Engineer: The target is the flagellar protein FliL from Reinekea, possibly just one domain of it.

Its sequence: MLSRCFKNRFRFFALSCAVSMGFSFAVAADLPPGTAYVELQPAFTLNYGQTTKVRYLQAAVTLRVRDELAAVVVAVHLDAIRHEIIMLFARQSEETVRSSVGREDILEQALEAVQALMIKETGEILVDRVLFTSWVVQS

The starting minibinder: QSPTQRAAIESIREFLEELLEEARRRHRGGPRGREIERLRRELRRLVREGRPDYRAFASVYRRIRAL

Predicted starting complex, target first:
Amino acid sequence: MLSRCFKNRFRFFALSCAVSMGFSFAVAADLPPGTAYVELQPAFTLNYGQTTKVRYLQAAVTLRVRDELAAVVVAVHLDAIRHEIIMLFARQSEETVRSSVGREDILEQALEAVQALMIKETGEILVDRVLFTSWVVQS
Amino acid sequence: QSPTQRAAIESIREFLEELLEEARRRHRGGPRGREIERLRRELRRLVREGRPDYRAFASVYRRIRAL
């Protein structure tokens, strides 16, 4: 690891190749220490169907939060978070819900809505990712 | 201010008091006892103030984890 320049750019430290300099520390970027997951129970079910056809979305949603303290705070706000996600899903067309591009757009909007709610309530974003751990569209 | 914000402060208090008690047991008789008690006093002050100051609670949390 001597080949690392004194630089804050740390491109060749592929694994836990940490330097003793503060700016040069590399931590495994995938999993910040203390990362926690909060599952939104129960799963979401929304009906888009017409009278003669049954069409609905069943979605399981999990929030990734930065640490256990964030999880404690997020857990207190779960009813408000569920409301935001229900309203987001209810605004979508069936076509959007069925498409992979639409699913990704919904996921991005869900993260933005949850983060905005957390900023309003706590002054911090707290949630760094939304995951659709199940996404079932039936027609 | 809201009932939900008050509930959040109480949940934070319970969580951090438990962490402080774990730290006290881990460091029994050691040099970190005074820092643990300073953190406990700071936590109690933040709870008494009753403001949803997440950054201040997060600062206490990180200092507990550093023990």

Where is the site?

Analyst: It spans a helical stretch bearing the target's Leu69, Val72, Val73 and Val76, and nearby residues from Lys120 to Leu126. Acidic side chains, including Asp67, Glu68 and Glu124, accompany the nonpolar ones. Every structure and outcome here is a computed prediction, untested by experiment.

Engineer: What does Y61F do, in the binder's third helix?

Analyst: Computed binding goes up, making this variant the reference. Both rings rest against the target's Asp67 and Leu69, so the contacts don't explain the gain. Shedding the hydroxyl may suit the nonpolar leucine.

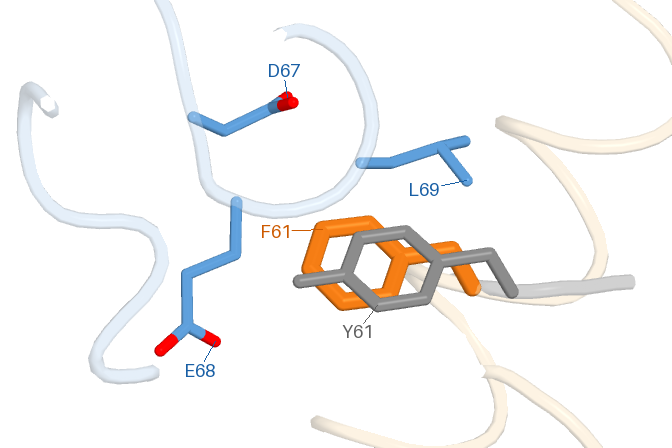
Y61F by the target's Asp67, Glu68 and Leu69, with the old side chain gray, the new orange and target residues blue. Here and below, any dashes link polar atoms that lie close in one sampled model; the text follows the consensus of the predictions, so the two can differ.

Engineer: And Y54I, in the loop before that helix?

Analyst: The calculation strongly disfavors it, so Tyr54 stays. Isoleucine keeps the target's Val73, Glu124 and Leu126 and adds a backbone hydrogen bond with Thr122, but loses Leu69 and Ala70 as the binder shifts. In this setting, the new bond apparently fails to compensate.

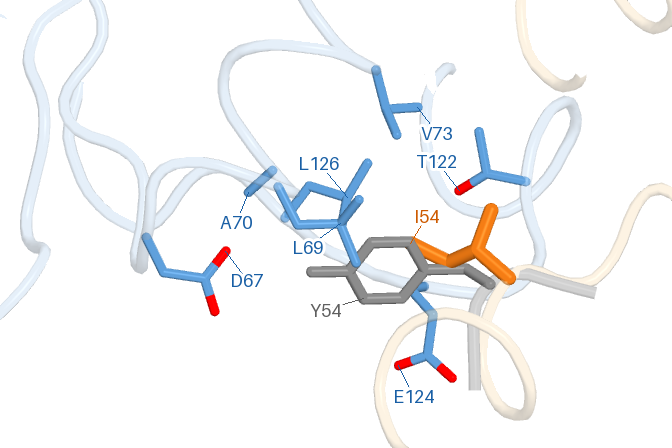
Y54I among the target's Leu69, Ala70, Val73, Thr122, Glu124 and Leu126.

Engineer: What about T4I, early in the first helix?

Analyst: Computed binding holds level, and the reference stands. Either residue lies against the target's Val76 and His77, so a greasier side chain seems to add little.

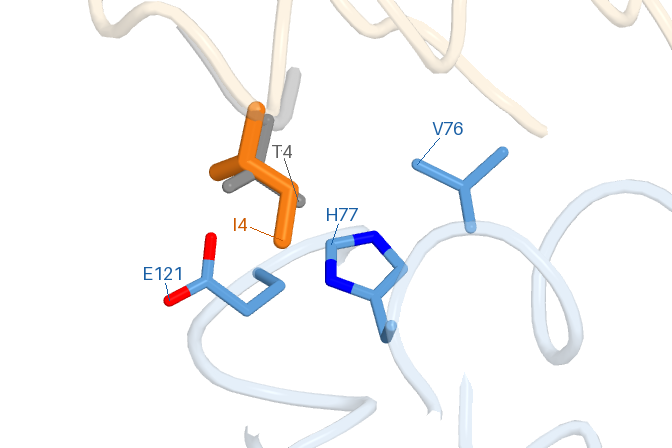
T4I near the target's Val76 and His77.

Engineer: How does R55Y fare, in the third helix?

Analyst: Predicted binding goes down sharply. The binder's Arg55 forms a salt bridge with the target's Glu124, which a neutral ring cannot do. The variant has no reliable placement, leaving the cause uncertain.

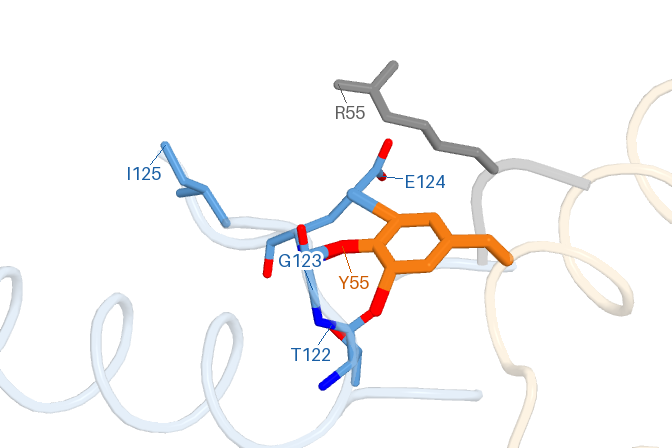
R55Y near the target's Thr122, Gly123 and Glu124.

Engineer: What happens with F61R?

Analyst: It is heavily disfavored by the calculation. Arginine keeps the target's Asp67 and gains a salt bridge with Glu68, but leaves Leu69. Nonpolar packing appears more valuable here than charge pairing.

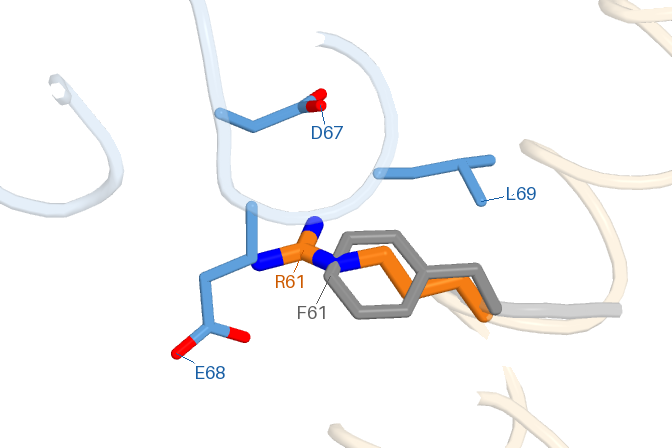
F61R beside the target's Asp67, Glu68 and Leu69.

Engineer: And F15Y, in the first helix?

Analyst: Computed binding drops steeply. Both rings meet the target's Glu68, Leu69 and Val72, so the contacts offer no explanation. The hydroxyl may be costly to bury against leucine and valine.

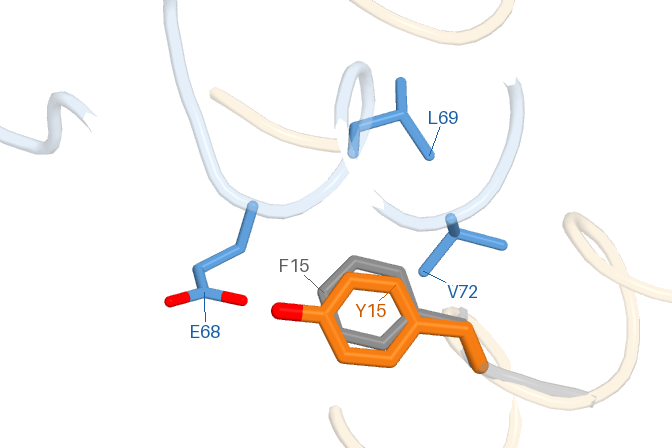
F15Y with the target's Glu68, Leu69 and Val72.

Engineer: Suppose Q5E, in the first helix, comes with Y54P?

Analyst: The calculation disfavors the pair by a wide margin and finds no dependable pose. In the reference, the binder's Gln5 hydrogen-bonds to the backbone of the target's Glu121. Glutamate cannot donate that bond, and proline removes the ring at 54 while constraining the loop. Either could be responsible.

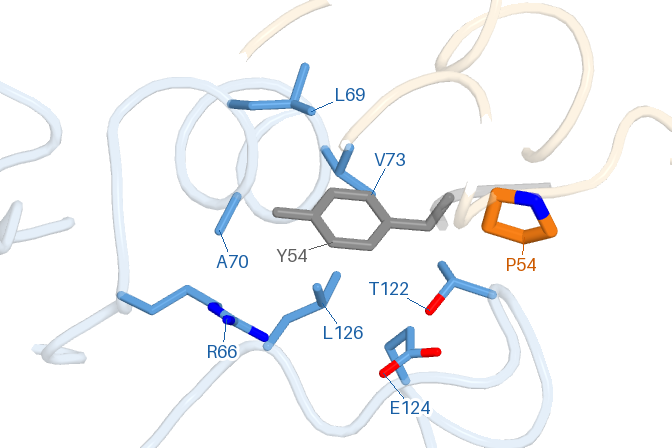
Y54P laid onto the earlier pose, near the target's Leu69, Val73 and Leu126.

Engineer: What of S11R and R65E, in the first and third helices?

Analyst: Computed binding goes down. The binder's Arg11 settles against the target's Val76, which serine only grazes, while Glu65 gives up arginine's salt bridge with the target's Glu68. Charge repulsion or crowding might contribute, but the mutations aren't separated.

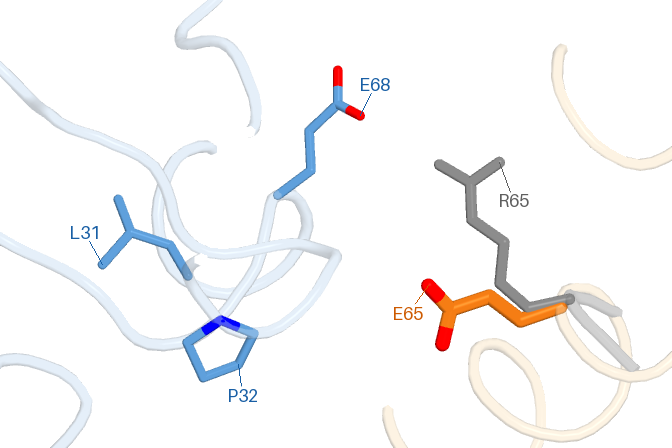
R65E near the target's Leu31, Pro32 and Glu68.

Engineer: And Y54T with R62F, the latter in the third helix?

Analyst: Predicted binding falls a long way, with no trustworthy pose. Threonine may cover too little of the target's surface around Val73 and Leu126. The binder's Arg62 has no lasting target contact, but its replacement could still matter.

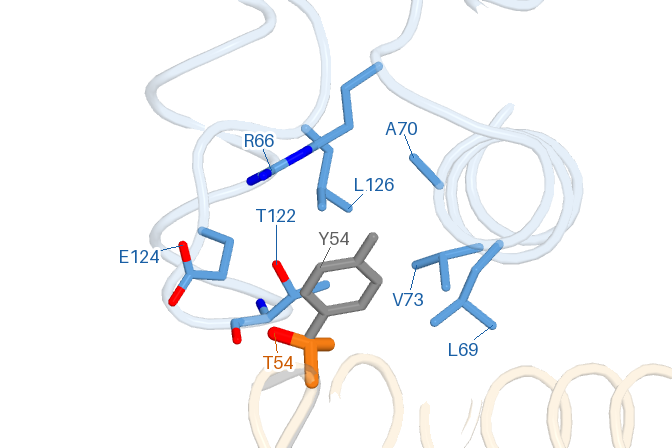
Y54T laid onto the earlier pose, near the target's Leu69, Val73 and Leu126.

Engineer: How about R55K?

Analyst: The calculation is indifferent, so Arg55 stays. Lysine still leans on the target's Glu124 without the salt bridge. That bridge therefore looks dispensable, and a flexible, positive side chain may suffice.

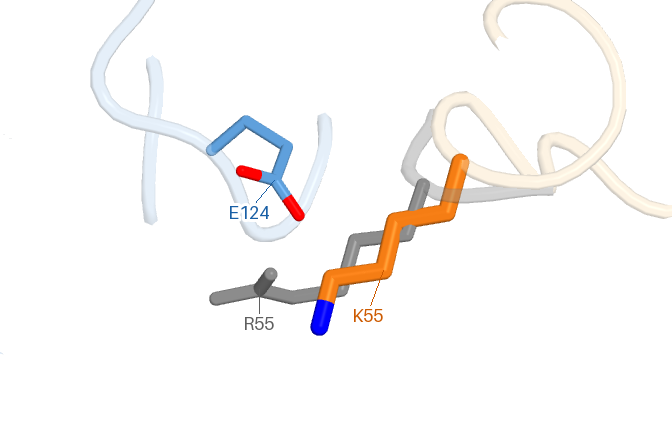
R55K beside the target's Glu124.

Engineer: What do S11A and A58S, the latter in the third helix, do together?

Analyst: They are favored by the calculation, and both enter the reference. The binder's position 11 still just brushes the target's Val72 and Val76, while Ser58 brushes Asp67 as well as Leu69. The binder's Tyr54 gains a hydrogen bond to the backbone of the target's Ala70. Alanine may steady the helix, though neither mutation can be credited alone.

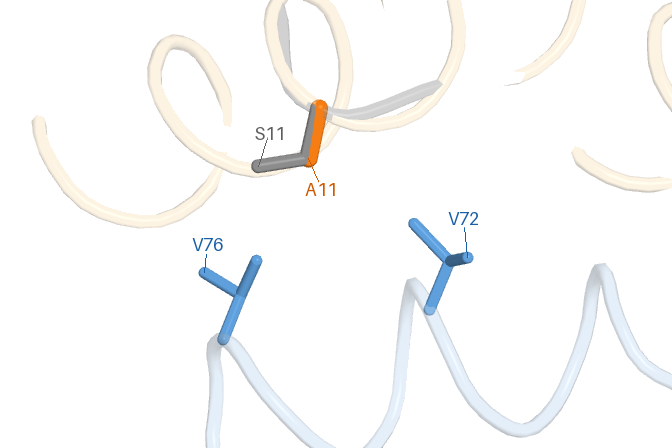
S11A by the target's Val72 and Val76, with the old binder laid onto the new pose.

Engineer: And F57W with F61R, both in the third helix?

Analyst: Computed binding goes far down. Either ring at 57 only skims the target's Leu69. The binder's Arg61 now keeps Leu69 and forms salt bridges with Asp67 and Glu68. Arginine may simply replace the ring poorly even when it reaches the leucine, though tryptophan could share the blame.

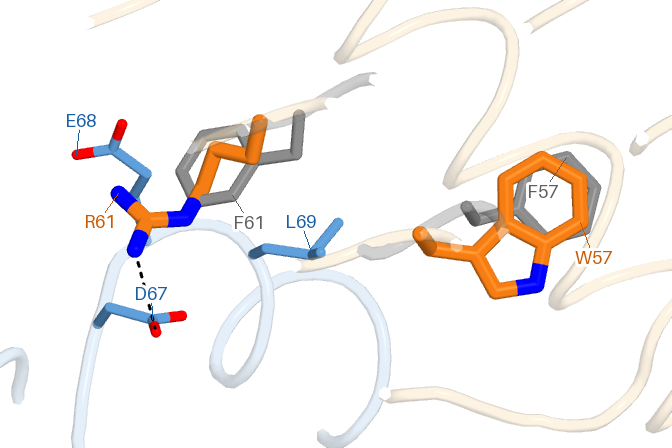
F57W and F61R near the target's Asp67, Glu68 and Leu69.

Engineer: What does A7T do, in the first helix?

Analyst: It leaves computed binding about the same and isn't kept. Threonine makes fuller contact with the target's Val76, while the binder's Arg55 comes away from Glu124. The effects may cancel, or both be minor.

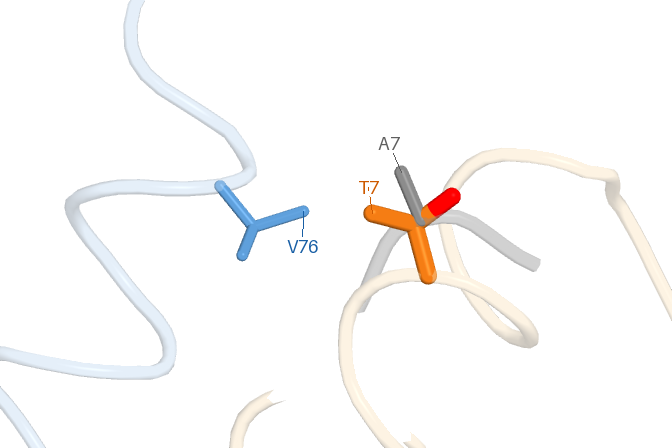
A7T beside the target's Val76.

Engineer: What about F61Q?

Analyst: Down goes computed binding. Glutamine only grazes the target's Asp67, Glu68 and Leu69, and the binder's Tyr54 loses its hydrogen bond to the target's Ala70. This too suggests that position 61 prefers a nonpolar ring.

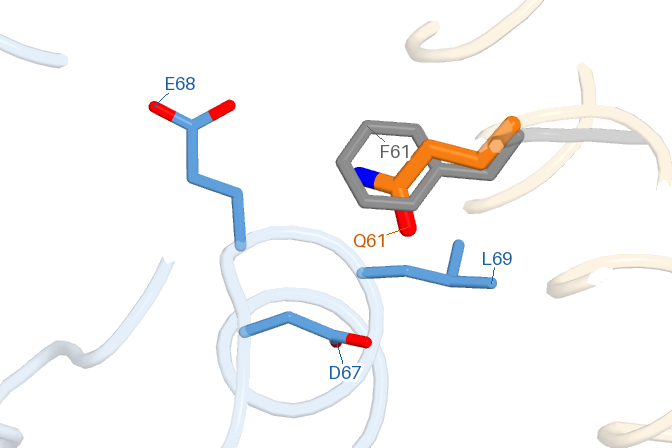
F61Q by the target's Asp67, Glu68 and Leu69, with the old binder laid onto the new pose.

Engineer: And R26Q, in the first helix, with R65S?

Analyst: Predicted binding is essentially unchanged, so the reference remains. Neither residue at 26 holds a target contact, and serine loses the faint touch between the binder's Arg65 and the target's Glu68. Although the pose moves, neither arginine looks essential.

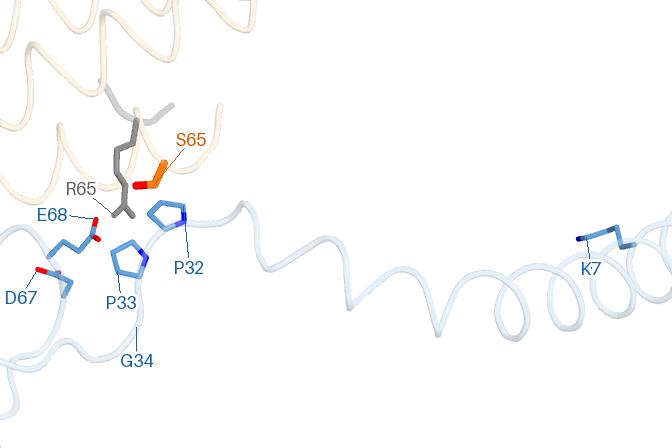
R65S near the target's Pro32, Asp67 and Glu68.

Engineer: What does Y54I do in the present reference?

Analyst: The calculation favors it, and it is kept. Isoleucine gives up the target's Leu69 and the hydrogen bonds to Asp67 and Ala70, retains Val73, Glu124 and Leu126, and both contacts Thr122 and bonds to its backbone. The binder's Ser58 now hydrogen-bonds to the target's Arg66 and Glu124. Alanine at 58 cannot make those side-chain bonds, which may explain why the same mutation fares so badly earlier, though position 11 differs too.

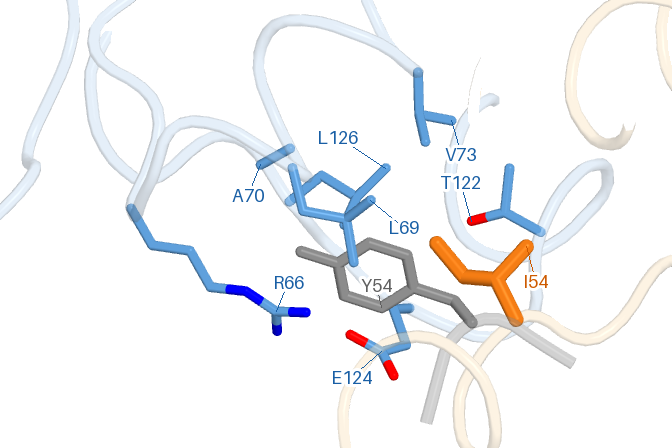
Y54I among the target's Arg66, Val73, Thr122, Glu124 and Leu126.

Engineer: Which design is best overall?

Analyst: That variant, carrying S11A, Y54I, A58S and Y61F. Its computed binding is far above the starting design's, and its interface is confidently predicted.

Its sequence: QSPTQRAAIEAIREFLEELLEEARRRHRGGPRGREIERLRRELRRLVREGRPDIRAFSSVFRRIRAL

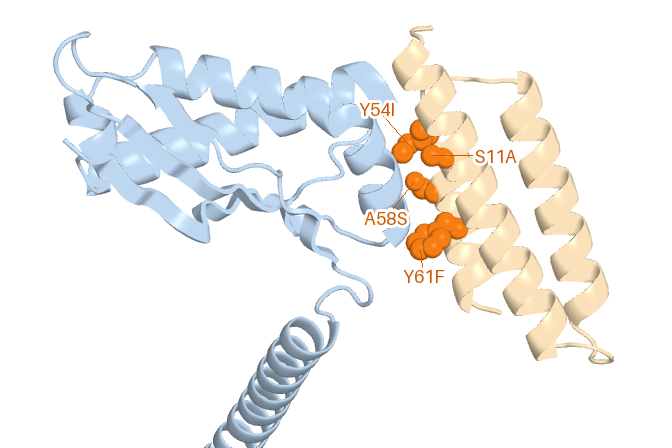
The final complex, with the target pale blue, the binder pale orange and side chains differing from the start as orange spheres.

Engineer: So what does this target want from a binder?

Analyst: The predictions favor nonpolar cover for the target's Leu69, Val72, Val73 and Val76, supplied by the binder's Ala8, Ile12, Phe15 and Phe61. At 15 and 61, phenylalanine does better than tyrosine. The binder's Ile54 fits against the target's Val73 and Leu126, but is favored only alongside Ala11 and Ser58, with that serine bonding to the target's Arg66 and Glu124. The binder's Gln5 adds hydrogen bonding to the target's Glu121, and position 55 accepts arginine or lysine beside Glu124.

The predictions argue against arginine or glutamine at 61 and tyrosine at 55, and, less certainly, proline or threonine at 54. Extra bulk at 4 or 7 brings no computed gain, and a new salt bridge doesn't make up for losing the ring at 61.